# An antibody Fv at a helix and loop of glyoxalase

The surface covered by this antibody Fv, on a glyoxalase from Actinomycetota, consisted of a helix bearing alanines and acidic residues and an adjoining loop presenting arginine, proline and methionine. All structures and effects described here were computed by modelling the complex, and none was measured.

Target sequence: MTVTHALASLVVTDLARAEDWYAALLGRAPDARPMAGLLEWHLDSGGVQVFTEPDRAGRSGVTLAVDDLDALAATLTAAGVEHGGPTRATSSRLLQLSDPDGNRVVLTGP

Starting Fv: VH: QVQLQQPGAELVQPGTSVRLSCKASGYTFTNYAMHWVKQRPGQGLEWIGEIFPAYDNANYNEKFKTKATLTVDKSSSTAYMQLSSLTSEDSAVYYCTRDIYRGKRDQYWGQGTLVTVSA VL: DIQMTQSPASLSASVGETVTITCRASGNIYSSLAWYQQKQGKSPQLLVYNADKLADGVPSRFSGSESGTQYSLKINSLQPEDFGSYYCQHRRSSTSTFGSGTKLELK

In silico complex, binder last:
């Protein structure tokens, strides 16, 4: 038996607010709503789950690879998502974000 | 061969309750959400709510939160909606419909149950 | 909450014409919009999901499109079986909203 893919779990306090934030980040509405209180976006090599659990919200993290970090940063700015803009790393650039509950979302790309 | 079977009509009296059924066949009942939709004669569609059979949990349109109660019986693959404290405003066709699942571009609707609340 | 404004409320057209029905969202809905057809006395049928994706078995004369917050259903070369009512639907989190509908009638 072999693991085929992974989903990051991002725990939030308010599902509607989180839906708006992650839809702006990922550029689309959720791909699945498997149960009440749970949203999923499915990527080619895995995905993210966003679900409500107020006691545990804000302690999650994920790193997402993107193909055009400048375009995404501009989209996030237009959507009112705060960020400090891309910064350089050794072999790529990074854009560090905090979602509305304080979950750390790091974007990497050229 | 997916089918959602609903009774054709229900005649009920004001102030009572009614429980509408939606019997599913031709697919794994617990894999899909079931939605309920209201349509008054000559009017548009209103979303009532959804239920997730695997977890027996539901979401409701706020307008219907005290009017409708969604349940399932997994052993018979049947979804239910109970409507309480019936008034003439509740006279409508009520549909059940199976949600779209990612990777499958299909949706199924029941034929609807005409609920008539007699004066 | 997001409000959906569907227009026109009714539309008369002849077989062979091309018609367009629109829904406008009060905010960004990220393509989370479906289109349904309902013929008189029948249950609704899905035409389009995710704004522009055609459901299985739907003729290619139907198409969905998106521009900003405006969503359109286009029916090329109307056929007799296309007359009826059309609804858009937006779904968000744990709620769903239908547009008010468009009745497409034979001229």
């Amino acid at each position: 038996m072999t693991v085929t893919h992974a989903l990051a779990s991002l725990v939030v306090t308010d599902l509607a607010r989180a839906e708006d934030w992650y839809a702006a980040l990922l550029g689309r509405a959720p791909d699945a709503r498997p149960m009440a209180g749970l949203l999923e976006w499915h990527l080619d090599s895995g995905g993210v789950q966003v679900f409500t659990e107020p006691d545990r919200a804000g302690r999650s993290g994920v790193t997402l690879a993107v193909d055009d970090l400048d375009a995404l940063a501009a989209t996030l700015t237009a959507a009112g998502v705060e960020h400090g803009g891309p910064t350089r790393a050794t072999s790529s650039r990074l854009l560090q974000l905090s979602d509305p509950d304080g979950n750390r979302v790091v974007l990497t790309g050229p | 061969q997916v089918q959602l079977q609903q009774p054709g009509a229900e005649l009920v009296q004001p102030g009572t309750s009614v429980r509408l059924s939606c019997k599913a066949s031709g697919y794994t009942f617990t894999n899909y959400a079931m939605h309920w939709v209201k349509q008054r004669p000559g009017q548009g569609l209103e979303w009532i709510g959804e239920i997730f059979p695997a977890y027996d949990n539901a979401n409701y349109n706020e307008k219907f939160k005290t009017k409708a109660t969604l349940t399932v019986d997994k052993s018979s693959s049947t979804a239910y909606m109970q409507l309480s404290s019936l008034t003439s405003e509740d006279s409508a066709v009520y549909y059940c419909t199976r949600d779209i699942y990612r990777g499958k571009r299909d949706q199924y609707w029941g034929q609807g149950t005409l609920v008539t609340v007699s004066a | 909450d997001i409000q959906m404004t569907q227009s026109p409320a009714s539309l008369s057209a002849s077989v062979g014409e091309t018609v367009t029905i629109t829904c406008r969202a009060s905010g960004n809905i990220y393509s989370s919009l479906a289109w349904y057809q309902q013929k008189q006395g029948k249950s609704p049928q899905l035409l389009v999901y995710n704004a522009d994706k055609l459901a299985d078995g739907v003729p290619s004369r139907f198409s969905g499109s998106e521009s900003g917050t405006q969503y359109s259903l286009k029916i090329n070369s109307l056929q007799p079986e296309d007359f009826g009512s059309y609804y858009c639907q937006h779904r968000r989190s744990s709620t769903s909203t239908f547009g008010s509908g468009t009745k497409l009638e034979l001229k």

The prefixes H: and L: mark the binder's heavy and light chains, and target residues have no prefix. Numbering is sequential along each chain and follows no antibody scheme. Each candidate was made from, and compared with, the template, meaning the best design up to that point.

## H:F52P/H:Y55G

In CDR-H2, H:Phe52 lay against Pro34, Met35 and Ala36, and H:Tyr55 against Met35. Swapping them for proline and glycine was predicted to impair binding severely. No reliable pose emerged, plausibly because this nonpolar stretch had lost both covering rings, and the starting design remained the template.

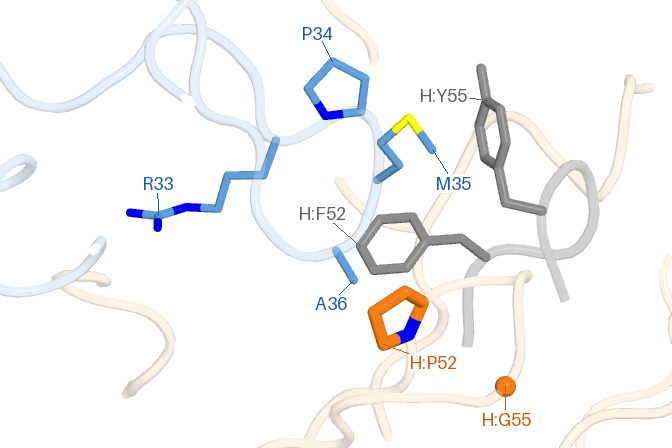
H:F52P/H:Y55G beside Pro34, Met35 and Ala36, with old side chains in gray, new ones in orange and target residues in blue. Each close-up shows one of several predicted models, with close polar atoms joined by dashes; some don't hold up in repeat predictions, and the text doesn't count them.

## H:F52Y/H:Y55R/H:N57I/L:S32T

The same rings were changed along with H:Asn57, which grazed Met35 and Ala36, and L:Ser32, which grazed Ala29 and Arg33. Predicted affinity decreased sharply, and the Fv could not be placed with confidence. An added arginine may be unwelcome near Arg33, but no swap was isolated.

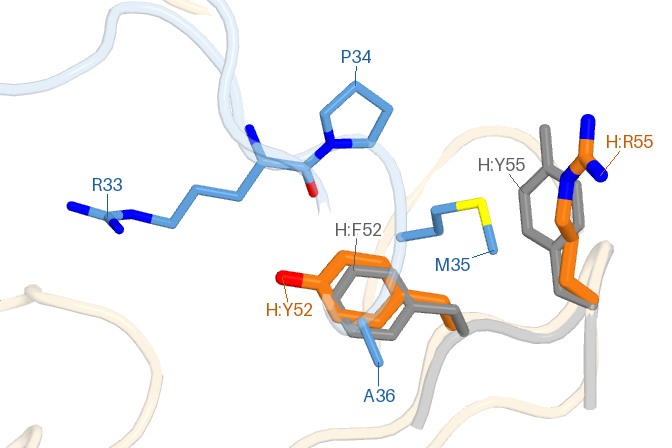
H:F52Y/H:Y55R laid onto the template's pose, near Arg33 to Ala36.

## H:N59Y

H:Asn59, in marginal contact with Ala36, became tyrosine. This single swap was computed to be strongly unfavorable. The pose was left uncertain; one possibility is that the space beside Ala36 could not accommodate a ring.

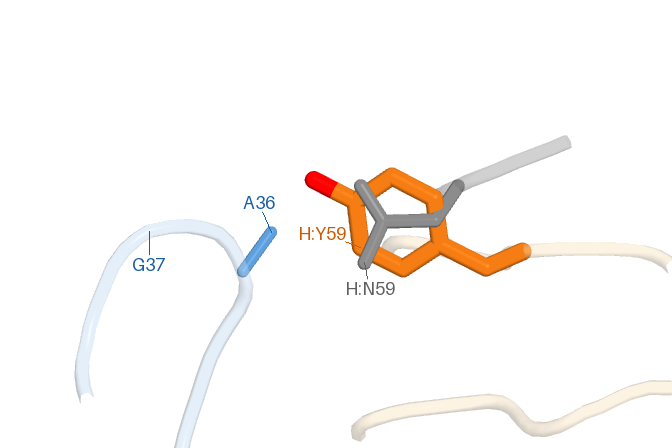
H:N59Y next to Ala36 and Gly37.

## H:Y55W/H:N57D/L:Y30W/L:R92W

Tryptophan replaced H:Tyr55 on Met35, L:Arg92 in its salt bridge with Asp20, and L:Tyr30, which covered Ala23, Ala24, Arg28 and Ala29 and shared a backbone hydrogen bond with the last. The peripheral H:Asn57 became aspartate. The set was predicted to diminish binding greatly and gave no dependable pose. Added bulk and the lost charge pair could both have contributed.

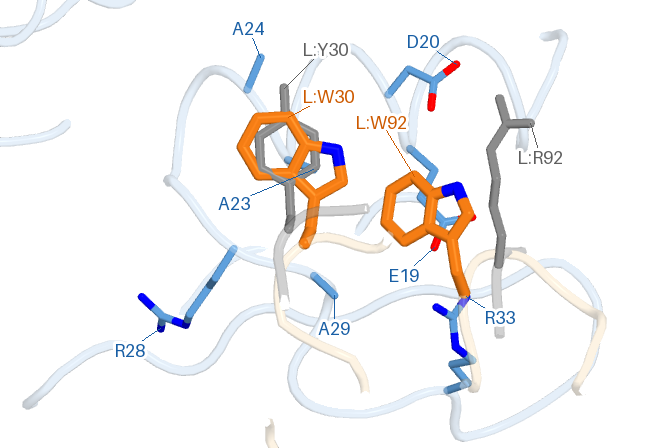
L:Y30W/L:R92W with Asp20, Ala23, Ala24, Arg28 and Ala29.

## H:F52K/L:S32D/L:R92Y/L:S93Y

This candidate altered the H:Phe52 ring on the target loop, the lightly engaged L:Ser32, the Asp20 partner L:Arg92, and L:Ser93, which hydrogen-bonded to Glu19. A large decrease in predicted affinity followed. No trustworthy arrangement was found, perhaps because the hold on helix and loop was disturbed at once.

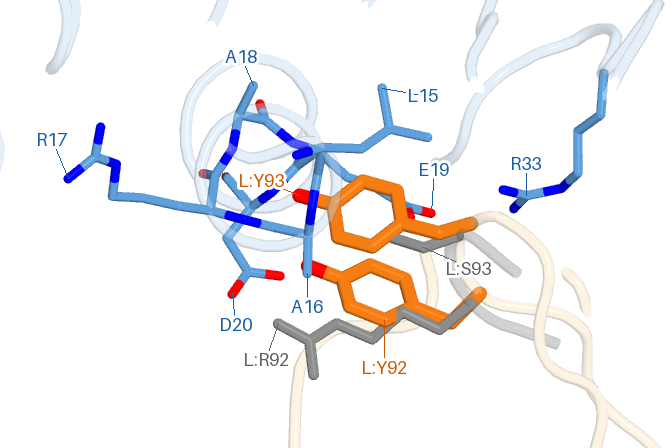
L:R92Y/L:S93Y superimposed on the template's pose, near Ala16, Glu19 and Asp20.

## L:S94E

In CDR-L3, L:Ser94 had no lasting contact with the target. Its swap to glutamate was predicted to improve binding. L:Glu94 rested against Leu15 and hydrogen-bonded to the Gly37 backbone, suggesting that the longer side chain spanned a gap that serine could not. Glutamate offers methylene groups for packing and a carboxylate to accept hydrogen bonds. This candidate became the template.

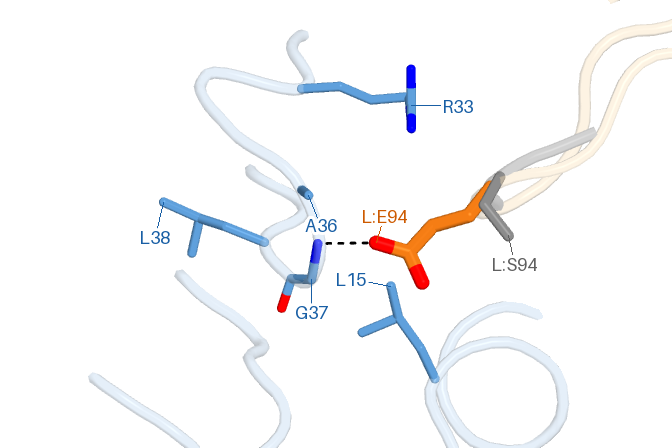
L:S94E with Leu15, Ala36 and Gly37.

## L:S32R

L:Ser32, now only brushing Ala29, was exchanged for arginine. The swap was predicted to impair binding heavily, and the pose became unreliable. A long cation may have been crowded here, or repelled by Arg33.

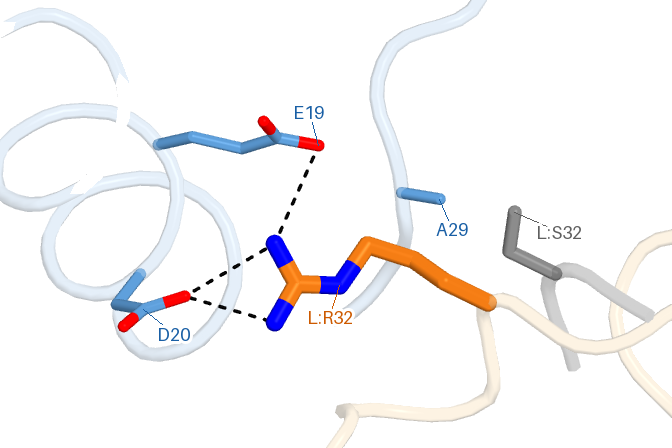
L:S32R near Glu19, Asp20 and Ala29.

## H:F52H/H:N57H/H:G103D/L:S93Y

Histidines replaced H:Phe52, on Pro34 to Ala36, and H:Asn57, now on Ala36, while the unengaged H:Gly103 became aspartate. Tyrosine replaced L:Ser93, which touched Ala16 and hydrogen-bonded to Glu19 and Arg33. The combination was computed to be highly unfavorable, with no credible pose. Tyrosine may be too large for the site at L:93, though its share of the effect is unknown.

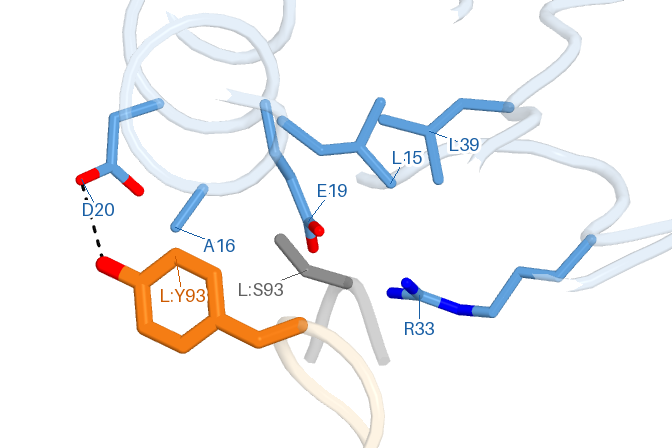
L:S93Y among Leu15, Ala16, Glu19 and Arg33.

## L:Y30L

Leucine was substituted for L:Tyr30, which spread across Ala23, Ala24, Gly27, Arg28 and Ala29. Predicted affinity fell steeply, and no pose could be trusted. A branched side chain probably could not reproduce the fit of a flat ring over the end of the helix.

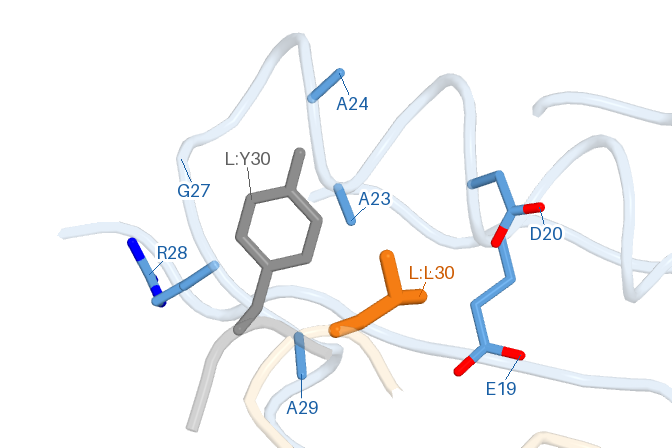
L:Y30L facing Ala23, Ala24 and Gly27 to Ala29.

## H:N59Y/H:G103Y/L:Y30F/L:R91W

Aromatic residues replaced H:Asn59 on Ala36, the unengaged H:Gly103, and L:Arg91 beside the like-charged Arg33, while L:Tyr30 lost its hydroxyl at the helix end. Together they were predicted to diminish binding drastically, leaving the geometry unresolved. H:N59Y had been unfavorable alone, so the result says little about the hydroxyl or the neighboring positive charges.

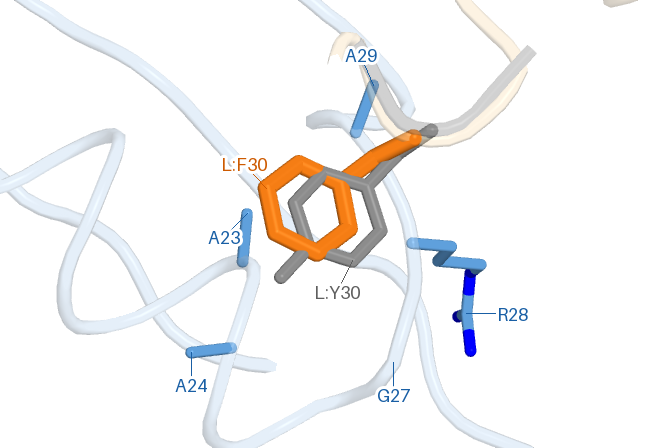
L:Y30F with Ala23, Ala24 and Arg28.

## L:Y30P/L:S93A

Proline replaced L:Tyr30 at the helix end, and alanine replaced L:Ser93 beside Ala16, Glu19 and Arg33. Predicted affinity decreased, and the template was kept.

L:Pro30 touched only Glu19 and Ala23. L:Ala93 lost the serine's side-chain bond to Glu19 but kept the backbone bonds and contacted Leu15 and Ala16, while L:Ser32 gained a hydrogen bond to Arg33. Reduced coverage at L:30 was the likely cost, although the contacts do not establish why this pair fared better than leucine alone.

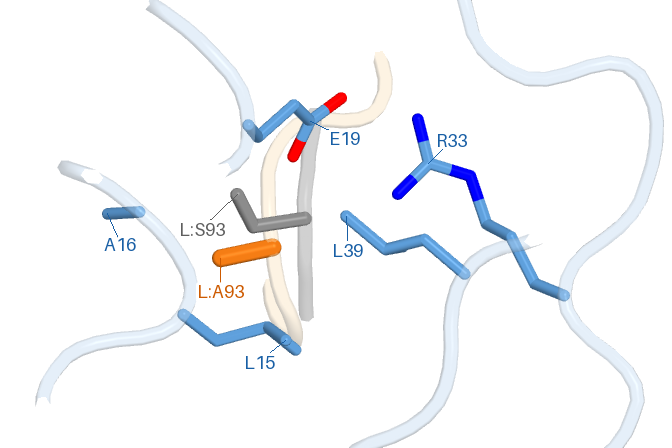
L:S93A beside Leu15, Ala16, Glu19 and Arg33.

## H:D99S

H:Asp99 of CDR-H3, in only glancing contact with Arg33, became serine. The change was computed to be unfavorable. H:Ser99 made no persistent contact, and L:Ser93 lost its backbone bond to Arg33 while gaining contact with Leu15. The aspartate's charge may have helped to position Arg33.

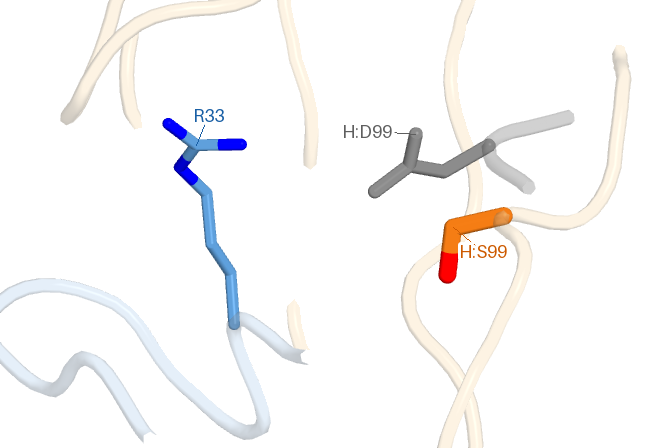
H:D99S and the target's Arg33.

## H:N57D/H:R102D/H:D106F/L:S93A

Aspartates replaced H:Asn57 on Ala36 and H:Arg102 on Ala32. H:Asp106, without a stable contact, became phenylalanine, and L:Ser93 again gave up its hydroxyl beside Glu19. This set was predicted to boost binding, and all four swaps entered the template.

H:Asp57 stayed on Ala36, H:Asp102 grazed Asp31, and H:Phe106 remained unengaged. L:Ala93 met Leu15 and Ala16 with its backbone bonds intact. Elsewhere, H:Tyr101 settled on Pro34 and L:Arg92 on Ala16. Less positive charge near Arg33 and closer packing may both have helped, but no single swap can be credited.

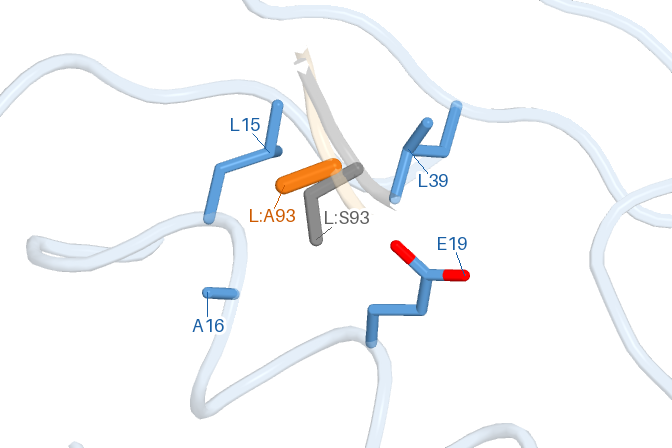
L:S93A with Leu15, Ala16, Glu19 and Leu39.

## H:F52Y/H:K104E

H:Phe52, over Pro34, Met35 and Ala36, received a hydroxyl, and H:Lys104, which had no steady partner on the target, was reversed in charge. Predicted affinity increased, and both swaps were carried forward.

H:Tyr52 preserved the ring contacts and added a hydrogen bond to the Arg33 backbone. The backbones of H:Tyr101 and H:Asp102 also bonded to Arg33, whereas H:Glu50 lost its salt bridge to it and L:Tyr30 left Ala29. The new bonds apparently outweighed those losses, and H:Glu104 may have helped from a distance. The earlier candidate containing H:F52Y had probably suffered from its other swaps or its different template.

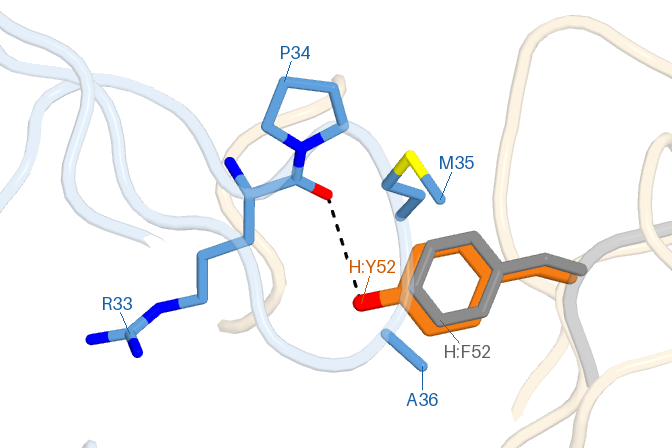
H:F52Y against Arg33, Pro34, Met35 and Ala36.

## H:F29S/L:S32R/L:R91I/L:A93D

These swaps affected the unengaged H:Phe29, L:Ser32 at the edge of Ala29, L:Arg91 against Arg33, and L:Ala93, which touched Ala16 and bonded through its backbone to Glu19 and Arg33. They were predicted to impair binding severely, with no convincing pose. L:S32R had already been unfavorable alone, and an aspartate near Glu19 may have added repulsion.

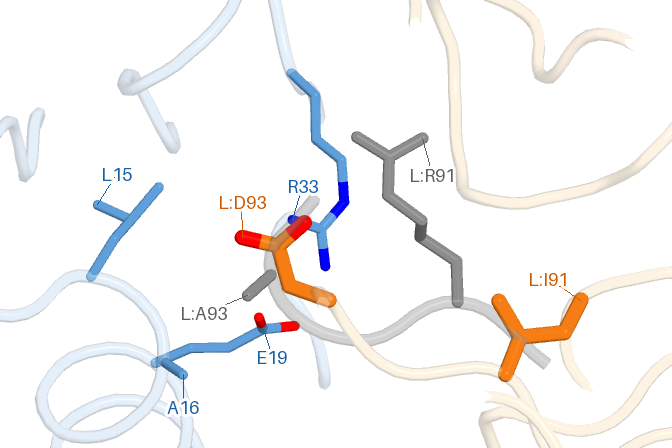
L:R91I/L:A93D near Ala16, Glu19 and Arg33.

## L:R92T

Threonine replaced L:Arg92, which lay along Ala16 and paired with Asp20. The swap was predicted to diminish binding. L:Thr92 merely skimmed Glu19 and Arg33, and in the heavy chain H:Tyr52 lost its bond to Arg33 and H:Asp57 its contact with Ala36. The arginine's reach and charge may therefore have steadied the whole Fv.

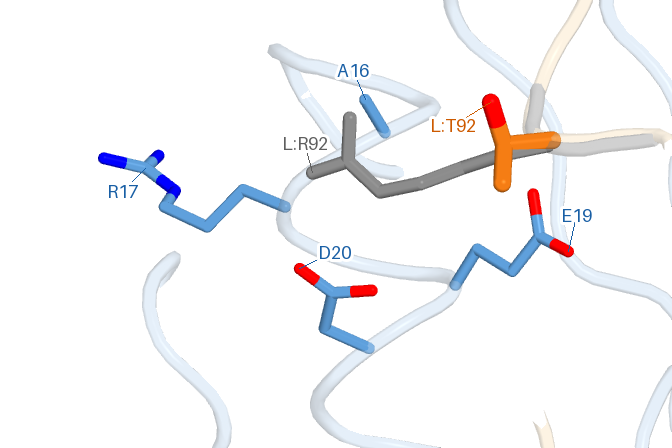
L:R92T opposite Ala16, Glu19 and Asp20.

## H:Y52N/H:Y55Q/H:G103N/L:Y30L

Amide side chains replaced H:Tyr52 along Arg33 to Ala36, H:Tyr55 on Met35, and H:Gly103 at the fringe of Arg33. Leucine replaced L:Tyr30 on Ala23, Ala24 and Arg28. The computed effect was very unfavorable, and the pose was indeterminate. Loss of aromatic surface is a likely cause, consistent with the result for L:Y30L alone.

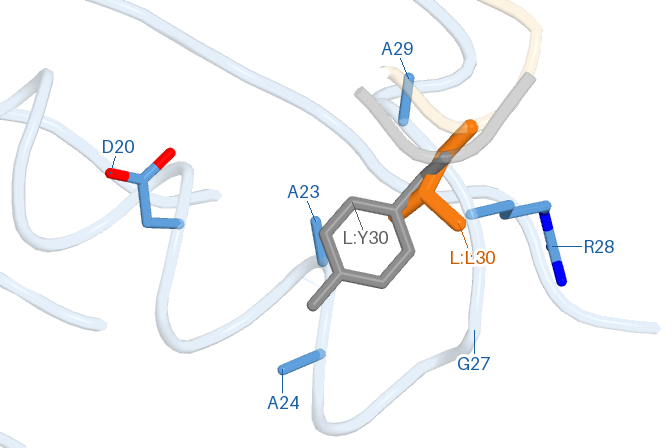
L:Y30L beside Ala23, Ala24 and Arg28.

## H:Y52V/L:R92H

Valine replaced H:Tyr52 along Arg33 to Ala36, and histidine replaced L:Arg92 at Ala16 and Asp20. Predicted affinity decreased, so neither swap was retained.

H:Val52 scarcely reached Pro34 and Met35. L:His92 touched Ala16 and Glu19 and offered Asp20 a hydrogen bond in place of the salt bridge. H:Asp57 traded packing on Ala36 for a bond to its backbone, L:Tyr30 regained Ala29, and L:Glu94 reached Ala36. These adjustments seemingly could not make up for the missing ring and charge.

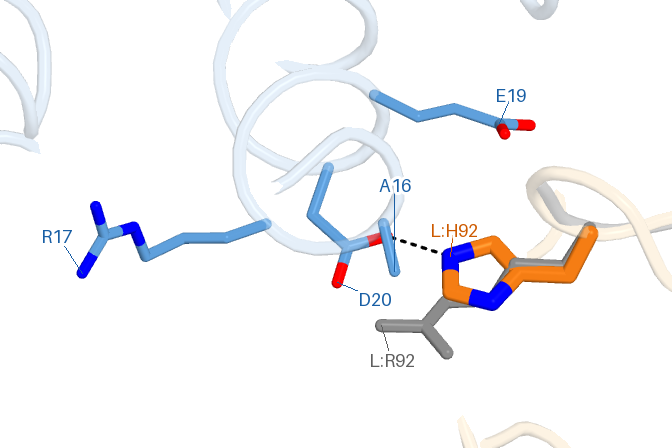
L:R92H with Ala16, Glu19 and Asp20.

## The resulting design

The best design was the template produced by H:F52Y/H:K104E, which also carried H:N57D/H:R102D/H:D106F/L:S93A/L:S94E. Its predicted binding was far better than that of the starting Fv, and its interface was modelled with moderate confidence.

Final Fv: VH: QVQLQQPGAELVQPGTSVRLSCKASGYTFTNYAMHWVKQRPGQGLEWIGEIYPAYDDANYNEKFKTKATLTVDKSSSTAYMQLSSLTSEDSAVYYCTRDIYDGERFQYWGQGTLVTVSA VL: DIQMTQSPASLSASVGETVTITCRASGNIYSSLAWYQQKQGKSPQLLVYNADKLADGVPSRFSGSESGTQYSLKINSLQPEDFGSYYCQHRRAETSTFGSGTKLELK

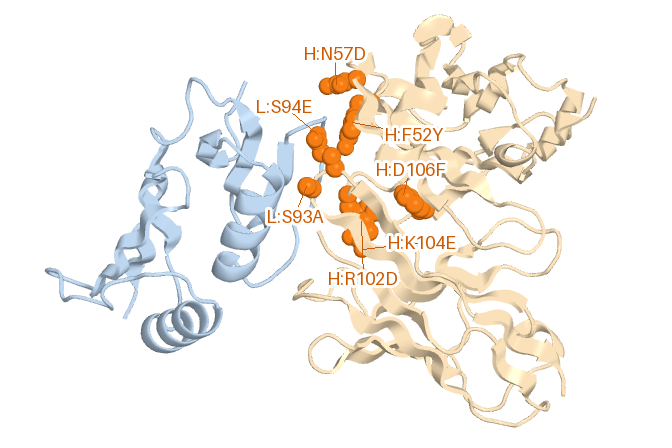
The whole final complex, with the target in pale blue, the binder in pale orange and side chains that differ from the start as orange spheres.

## What the surface favored

On the target loop, the predictions favored aromatic cover for Pro34 to Ala36, supplied by H:Tyr52 and H:Tyr55, with the former also bonding to the Arg33 backbone. Around Arg33 they favored backbone hydrogen bonds from H:Tyr101 and H:Asp102 and an acidic CDR-H3. H:Asp99 was supported by a single swap, whereas the acids at H:57, H:102 and H:104 were favorable only as parts of sets.

On the helix, the predictions favored tyrosine at L:30 over Ala23 and Ala24, arginine at L:92 to pair with Asp20, a small residue such as alanine or serine at L:93, and glutamate at L:94 to reach Leu15 and the loop's Gly37.

Single swaps argued against tyrosine at H:59, serine at H:99, leucine at L:30, arginine at L:32 and threonine at L:92. Combined swaps suggested, less firmly, avoiding bulky or acidic residues at L:93 and nonaromatic ones at H:52 and H:55.